Target, hydrogenase maturation factor HypA from Planctomycetota (possibly a single domain of it): MHEVALVESLLQSVQEHIHDSGVTGQVRRVEVVIGRLSGVVPEAFRFAFEVLSPDVLGPGCELVIREIPAVCRCRQCGAVSELSEMILYCPRCQSDDVLIEGGRDLLLQSIELDEEAESGDPRPGEPD

Starting nanobody, numbered sequentially along the chain: QVQLQESGGGLVQAGGSLRLSCAASGRTSILGEIGWFRQAPGKEREFVATVNLGSGTIVYADFVKGRFTLSRDNAKNMVYLQMNSLKPEDTAVYYCGAADKGERKPYRLEPEYWGQGTQVTVSS

Folding the sequences together gives this model.
Amino acid sequence: MHEVALVESLLQSVQEHIHDSGVTGQVRRVEVVIGRLSGVVPEAFRFAFEVLSPDVLGPGCELVIREIPAVCRCRQCGAVSELSEMILYCPRCQSDDVLIEGGRDLLLQSIELDEEAESGDPRPGEPD
Amino acid sequence: QVQLQESGGGLVQAGGSLRLSCAASGRTSILGEIGWFRQAPGKEREFVATVNLGSGTIVYADFVKGRFTLSRDNAKNMVYLQMNSLKPEDTAVYYCGAADKGERKPYRLEPEYWGQGTQVTVSS
Repeated sequence: MHEVALVESLLQSVQEHIHDSGVTGQVRRVEVVIGRLSGVVPEAFRFAFEVLSPDVLGPGCELVIREIPAVCRCRQCGAVSELSEMILYCPRCQSDDVLIEGGRDLLLQSIELDEEAESGDPRPGEPD
Repeated sequence: QVQLQESGGGLVQAGGSLRLSCAASGRTSILGEIGWFRQAPGKEREFVATVNLGSGTIVYADFVKGRFTLSRDNAKNMVYLQMNSLKPEDTAVYYCGAADKGERKPYRLEPEYWGQGTQVTVSS
């Protein structure tokens, strides 16, 4: 499933950000931004996250999804239009001098950590 | 060479809000991460929130619990920390810290550049 592969990639990105920054703690919450024209189905993405994240981030990690539209900003007529499909021209004046913003991406927006778990496992053979 | 300057600290009552600002100047194009740290009296400096300047991903420490929001204005080389629902335990000197794009340290983000700090005091 396409969403399963995306979640696997997301989880690896979360781990890499935590590892690279050197902060410690368990991941409590992950916020993603899903563009409406990204082809990602939020409910399928959430289901895949719930299945996969416990093995990677530990149990209880919350997923927050924020959906955003794609926006066409026309430099010729100045119109700002929400797009229901991927087009590369202004839907109002047909100019190709446009900026297409948002709406096509899957973005890891933020990571919230839990308190650092104590490393409390006793060493093998250590007396009480 | 990068210089960081914090502002926006002050005295506020519990439940209140403050917005901290960090102005970055100099060779800011070499930076890979920038964020906020704090040090309460008698405690070690701790991570609050950082942003990866390449990916845009923000990492928040556990005690933030949605109360603080890191944001930035790339055109002005500004990084902000909006602090809401402040508690007396948030009392600390808050520092802006930044690290180069280069190799990171294996344990924790250790900023190579620090601001002078701004005092935040939350009264009960």

All structures and binding outcomes here come from prediction rather than measurement.

## Variant 1

The S55K/I58L/R104K variant is predicted to bind far more weakly than the parent sequence, here the starting nanobody. In the parent, CDR2 Ser55 hydrogen-bonds to target His17, Ile58 pairs its backbone with target Gln109 and Ile111, and CDR3 Arg104 hydrogen-bonds to target His19. Lysine may reproduce neither side-chain bond, but the variant has no reliable binding geometry in which to check this.

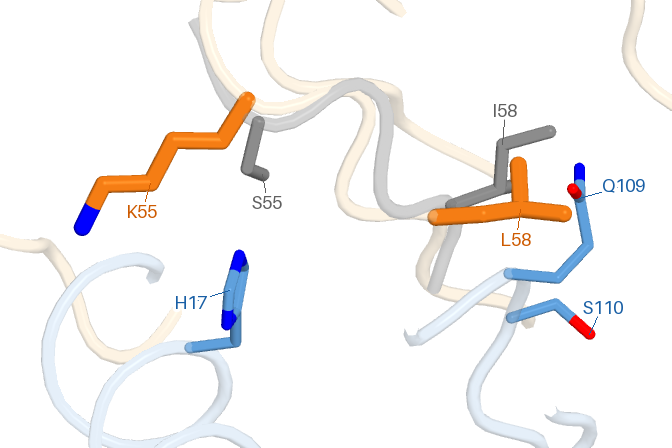
I58L and S55K, overlaid on the parent's pose near target His17, Gln109 and Ser110, with old side chains gray, new ones orange and target residues blue. In every panel, a dashed line is a polar contact in that particular model; some don't hold up in repeat predictions, and the text doesn't count them.

## Variant 2

For the V59F/K105Y/R108W variant, predicted affinity falls sharply. The parent's CDR2 Val59 rests against target Ile111 and Leu113, while CDR3 Lys105 and Arg108 graze target Asp20 and Ser21 to Val23, respectively. The aromatic replacements could crowd these sites or remove useful positive charge; the model settles on no placement.

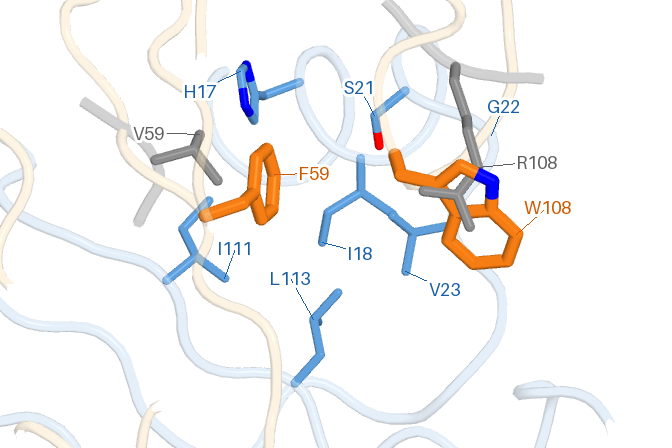
V59F and R108W with target Ser21 to Val23, Ile111 and Leu113.

## Variant 3

Carrying E33N and I58P, the binder is predicted to bind far worse than the parent sequence. CDR1 Glu33 only brushes target Ser21, whereas Ile58 pairs with the target strand. Proline lacks a backbone NH and cannot keep all of that pairing, although the uncertain complex leaves the cause open.

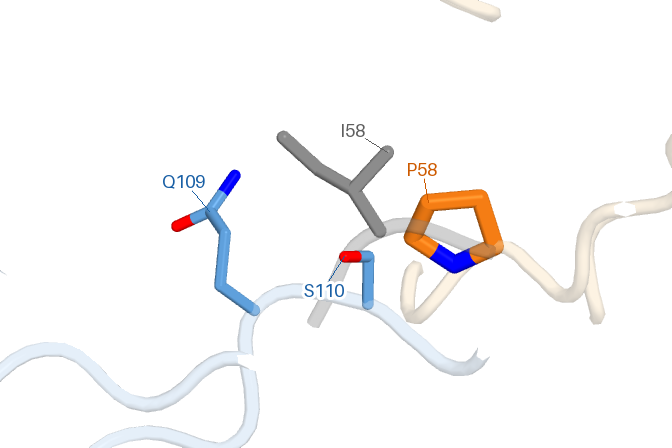
I58P beside target Gln109 and Ser110.

## Variant 4

The T57I/L109M variant is expected to bind much more weakly than the parent sequence. CDR2 Thr57 hydrogen-bonds to target His17 and the Leu108 backbone; CDR3 Leu109 lies at the fringe, by target Ser21. Isoleucine lacks threonine's hydroxyl, but without a dependable pose neither change can be blamed individually.

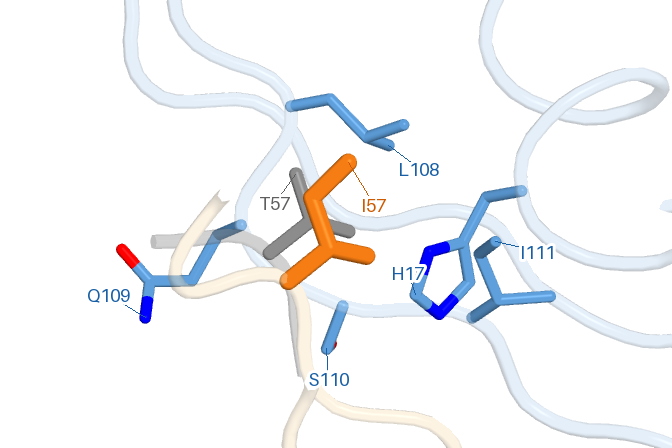
T57I among target His17, Leu108 and Ile111.

## Variant 5

For the E33N/I58Q/V59F variant, computed affinity drops steeply, and no convincing complex forms. Glutamine can in principle keep the backbone pairing of binder Ile58. Phe59 appears in a second unfavorable variant, suggesting, without isolating the effect, that a ring fits poorly against target Ile111 and Leu113.

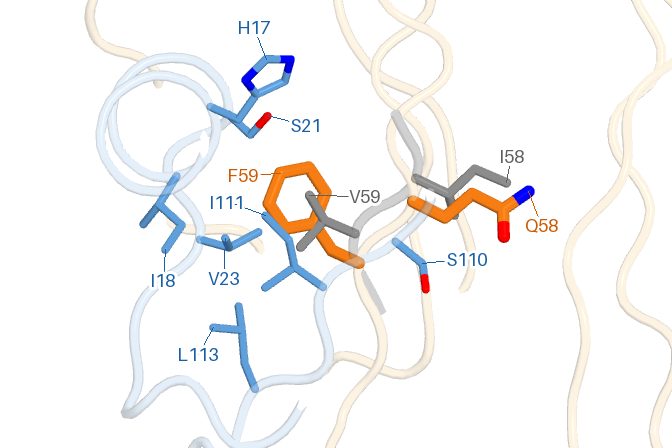
V59F and I58Q near target Ser110, Ile111 and Leu113.

## Variant 6

With R104I and L109I, the binder is modelled as binding far worse than the parent sequence, and its position is unresolved. Isoleucine cannot make the hydrogen bond from binder Arg104 to target His19. That seems a larger disturbance than exchanging leucine for its isomer near target Ser21, though the changes are not separated.

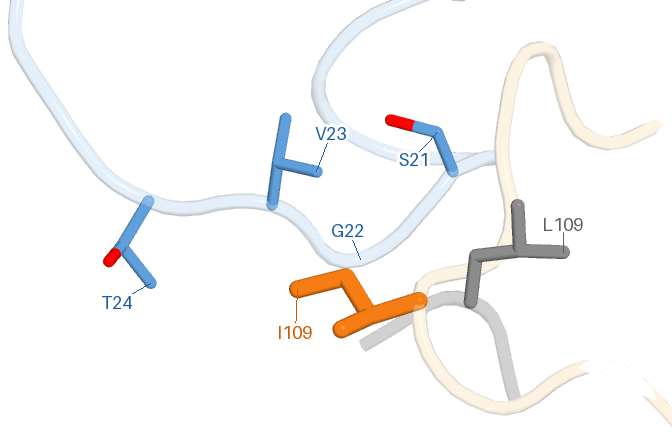
L109I, overlaid on the parent's pose, near target Ser21 to Thr24.

## Variant 7

Against the parent sequence, the I58E/R108L variant is predicted to bind far more weakly. Binder Ile58 contributes backbone bonds, and Arg108 only skims target Ser21 to Val23. Both changes make the binder more negative, which may suit this acidic target poorly, but no trustworthy pose supports that inference.

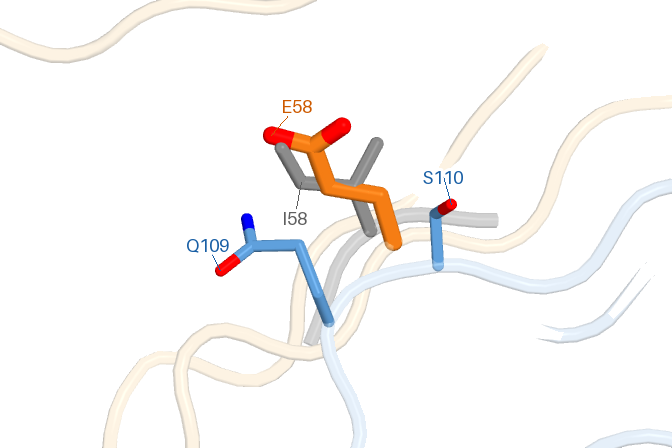
I58E beside target Gln109 and Ser110.

## Variant 8

For the T57I/A99L/L109N variant, expected affinity falls far below that of the parent sequence. The binder again loses the Thr57 hydroxyl that bonds to target His17 and Leu108. CDR3 Ala99 has no persistent target contact in the parent, and Leu109 only a marginal one. The new side chains cannot be placed with confidence.

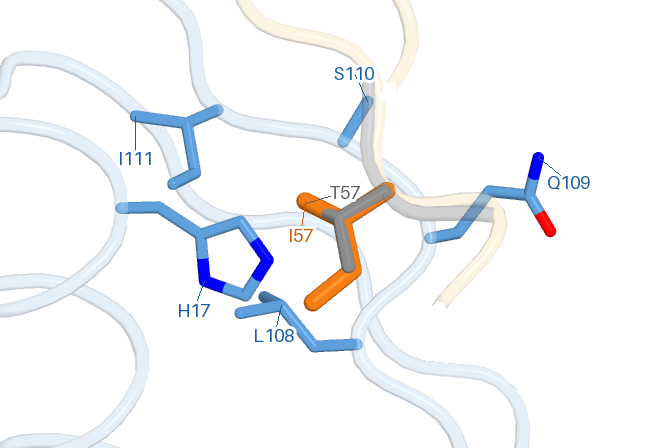
T57I, overlaid on the parent's pose, among target His17, Leu108 and Ile111.

## Variant 9

Carrying E33N, I58P and L109R, the binder is predicted to bind better than the parent sequence. The pose shifts. Pro58 gives up the backbone bond to target Gln109, keeps that to Ile111 and lies against Ser110. Asn33 brushes target Asp20 and Ser21, and Arg109 brushes Ser21 and Gly22. Framework Phe47 gains a backbone hydrogen bond to target Glu115, while Thr57 loses its bond to target His17.

Only L109R distinguishes this variant from variant 3, so it accounts for the recovery in this background. Its light contacts explain little, though positive charge near target Asp20 may help. This variant becomes the parent.

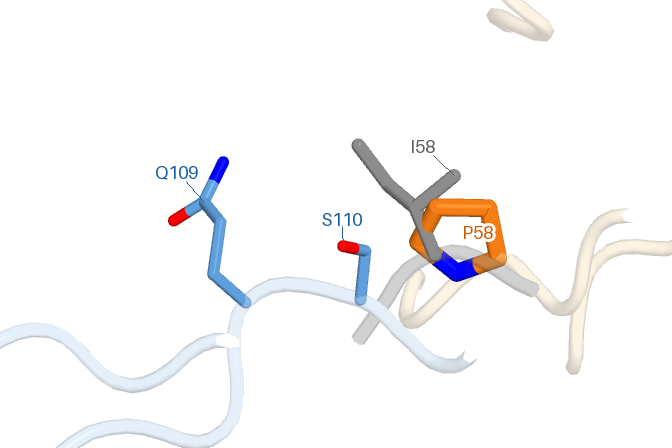
I58P beside target Gln109 and Ser110.

## Variant 10

The N33Y/P58H variant is predicted to bind more weakly than the parent sequence. Tyr33 presses against target Asp20 to Gly22, His58 restores backbone pairing with target Gln109, and Thr57 regains its bond to target His17. Binder Val59, however, loses contact with target Ile18. The added contacts bring no net benefit, and the reason is unclear.

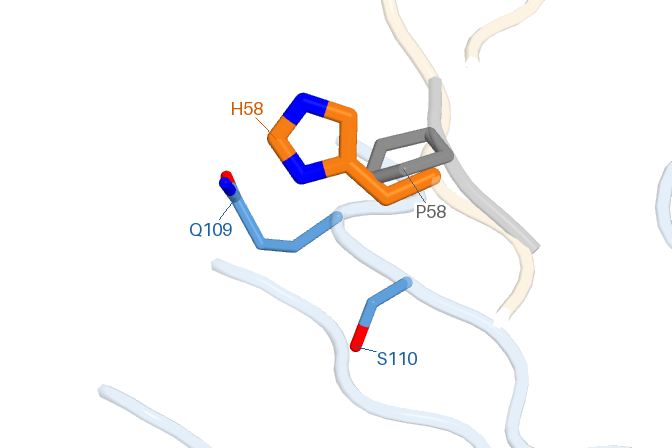
P58H beside target Gln109 and Ser110.

## Variant 11

For the S55T/Y107R variant, predicted affinity rises relative to the parent sequence. Like serine, Thr55 hydrogen-bonds to and rests against target His17. In CDR3, a glancing contact of Tyr107 with target Thr24 gives way to one of Arg107 with target His19, and the pose shifts. Added positive charge or threonine's methyl group could contribute, but the contacts do not distinguish them. Both changes are carried forward.

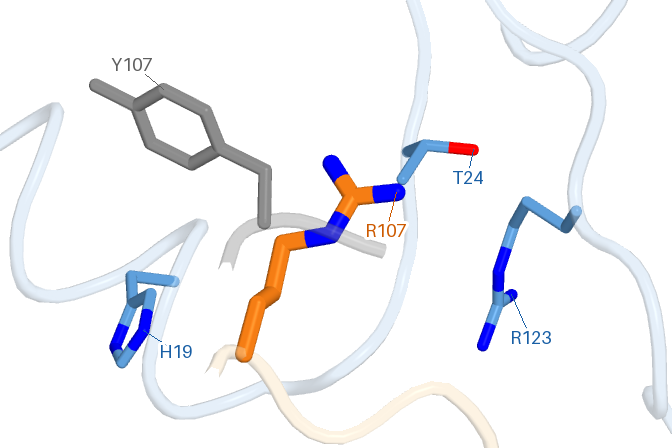
Y107R near target His19, Thr24 and Arg123.

## Variant 12

With I30S, N33E and E110D, the binder is expected to bind far worse than the parent sequence, and no clear docking emerges. CDR1 Ile30 has no lasting target contact, and CDR3 Glu110 only grazes target Gly22. Restoring Glu33 may put negative charge near target Asp20, although the starting nanobody docks with this residue.

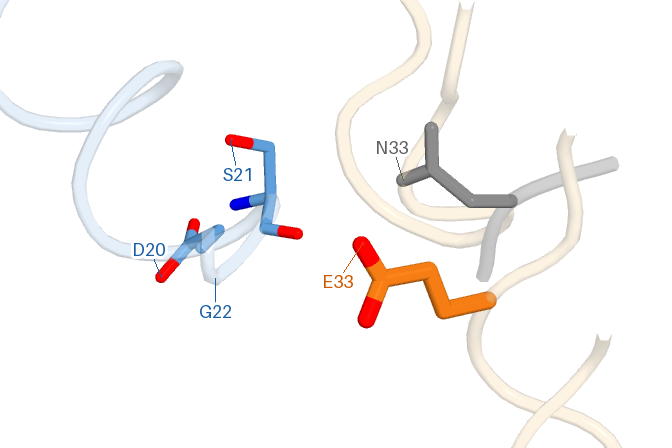
N33E near target Asp20, Ser21 and Gly22.

## Variant 13

The N33F/R107W variant is computed to bind much more weakly than the parent sequence. Large aromatics replace polar binder residues that lightly touch target His19 to Ser21, and the arrangement of the complex becomes uncertain. Together with variant 10, this hints that a ring at binder position 33 is unhelpful; losing the Arg107 charge could also matter.

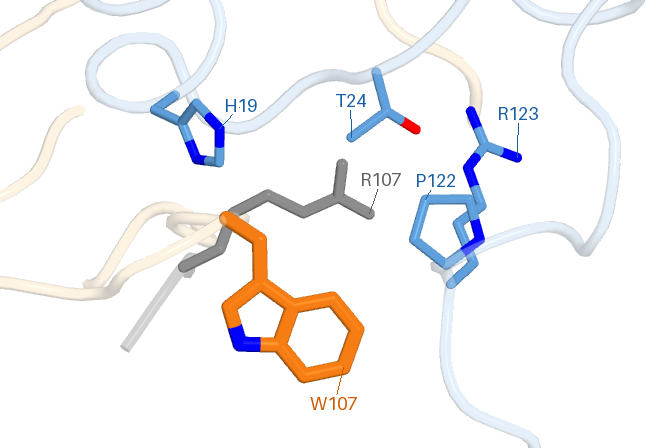
R107W near target His19, Thr24, Pro122 and Arg123.

## Variant 14

For the T57I/P58L/R109N variant, predicted affinity falls sharply, and the pose shifts. Ile57 still meets target His17 and Leu108 but loses the hydrogen bond to the Leu108 backbone and the contact with Ile111. Binder Val59 parts from target Ile18. Leu58 adds backbone pairing with target Gln109, and Asn109 bonds to the target Asp20 backbone, yet these gains do not compensate. Given variant 9, removing Arg109 is a plausible cause.

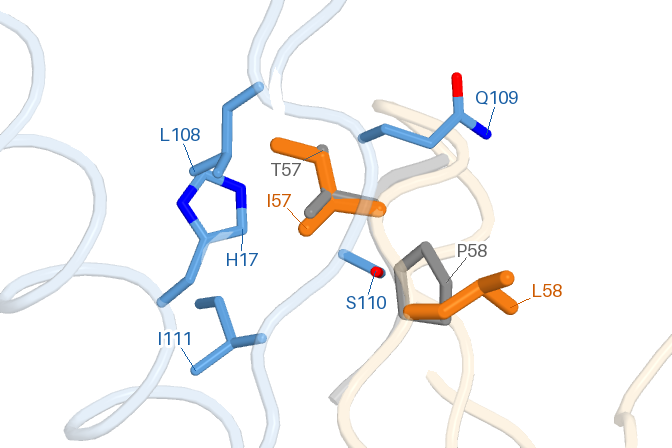
T57I and P58L near target His17 and Leu108 to Ile111.

## Variant 15

Carrying T57I, P58A and A99L, the binder is predicted to bind better than the parent sequence. Ile57 lies against target His17 and Leu108 without hydrogen bonding, and Ala58 keeps the backbone bond to target Ile111 while releasing Ser110. Leu99 reaches target Ser21, where alanine made no steady contact. Binder Lys105 gains a backbone hydrogen bond to target His19, and Arg109 bonds to the backbones of target Asp20 and Gly22.

Closer CDR3 engagement may outweigh the CDR2 losses, which include Val59's contact with target Ile18. No single change can be credited, but Ile57 is evidently acceptable in this setting. This variant becomes the parent.

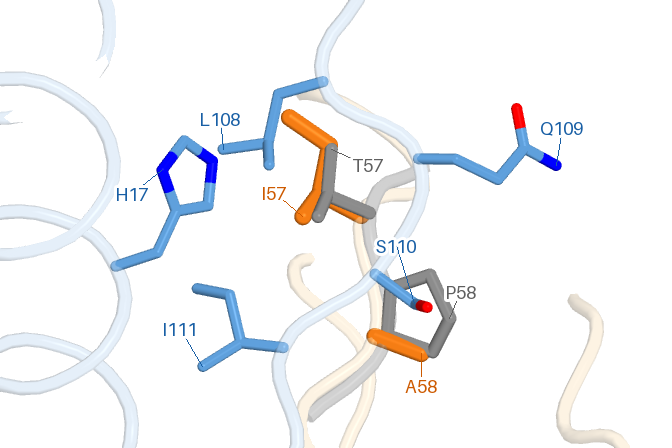
T57I and P58A near target His17 and Leu108 to Ile111.

## Variant 16

The T55S/A58L/E112D variant and the parent sequence are predicted to bind about equally. Ser55 preserves the interactions with target His17, and Leu58 adds backbone pairing with target Gln109 and contact with Ser110. Binder position 112, in CDR3, makes no steady contact either way. Arg109 gains contacts with target His19 and Gly22, while framework Asp62 loses one with target Glu112. Position 58 appears to tolerate different sizes, and the parent is retained.

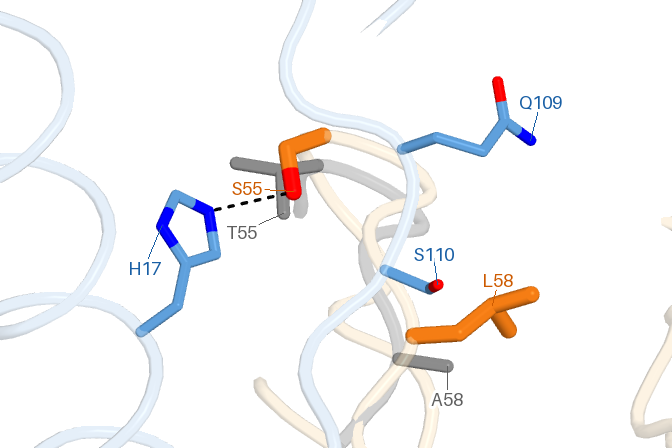
A58L and T55S near target His17, Gln109 and Ser110.

## Variant 17

For the N33E/R107S variant, modelled affinity drops far below that of the parent sequence, with no credible pose. Arg107 rests against target His19 in the parent, and serine is probably too short to do so. Glu33 also returns near target Asp20, so lost packing and a more negative binder are both possible explanations.

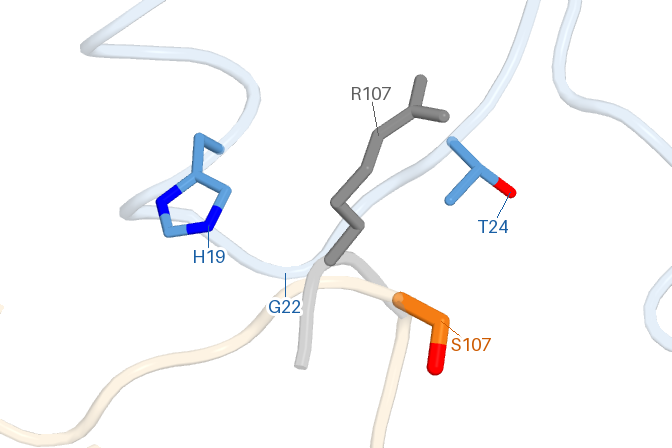
R107S near target His19, Gly22 and Thr24.

## Variant 18

With N52Y, I57Y and R108N, the binder is predicted to bind far worse than the parent sequence. CDR2 Asn52 and Ile57 both lie against target His17, where tyrosines could be too bulky. Arg108 only skirts target Gly22, Thr24 and Glu126, but replacing it removes positive charge. The complex is too uncertain to separate these effects.

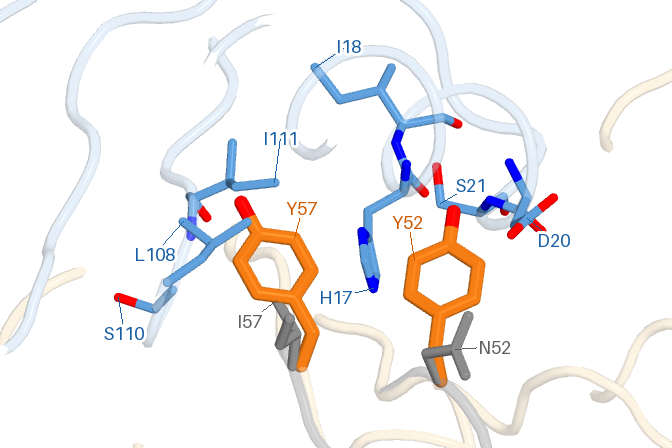
I57Y and N52Y, overlaid on the parent's pose, near target His17, Ile18, Leu108 and Ile111.

## Final design

Variant 15 is the best overall, combining E33N, S55T, T57I, I58A, A99L, Y107R and L109R. Its interface is modelled with confidence, and it is predicted to bind far better than the starting nanobody.

Final sequence: QVQLQESGGGLVQAGGSLRLSCAASGRTSILGNIGWFRQAPGKEREFVATVNLGTGIAVYADFVKGRFTLSRDNAKNMVYLQMNSLKPEDTAVYYCGALDKGERKPRRREPEYWGQGTQVTVSS

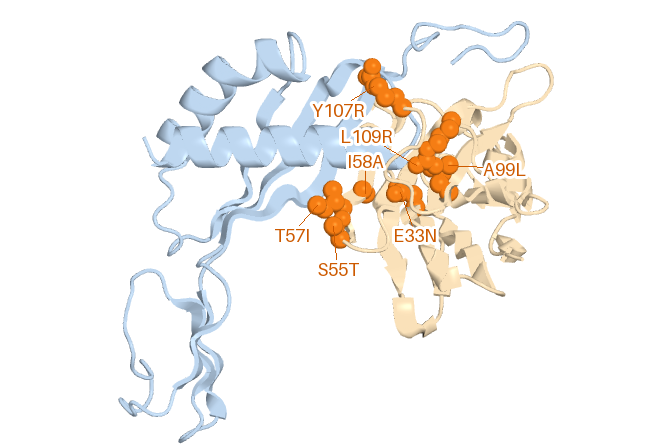
The final complex, with the target pale blue, the binder pale orange and side chains that differ from the start as orange spheres.

The predictions favor a binder that pairs its backbone with the target strand at Ile111 and Leu113, through Ala58 and framework Tyr60 and Asp62. Side-chain identity seems secondary at binder position 58, while compact, nonpolar Val59 suits target Ile111 and Leu113. Around target His17, they favor a small hydroxyl residue at binder position 55, with modestly sized Asn52 and Ile57 alongside.

At the end of the target helix and the following loop, the favored arrangement has binder Arg107 against His19, Leu99 and Thr50 against Ser21, and Phe47 against Val23. Binder Arg109, which bonds to the target backbone at Asp20 and Gly22, has the most direct support.

The predictions disfavor variants that remove CDR3 arginines, add negative charge or introduce aromatics at binder positions 33, 52, 57 and 59. These trends come from combined changes and depend on background, as the differing outcomes with Pro58 and Ile57 show.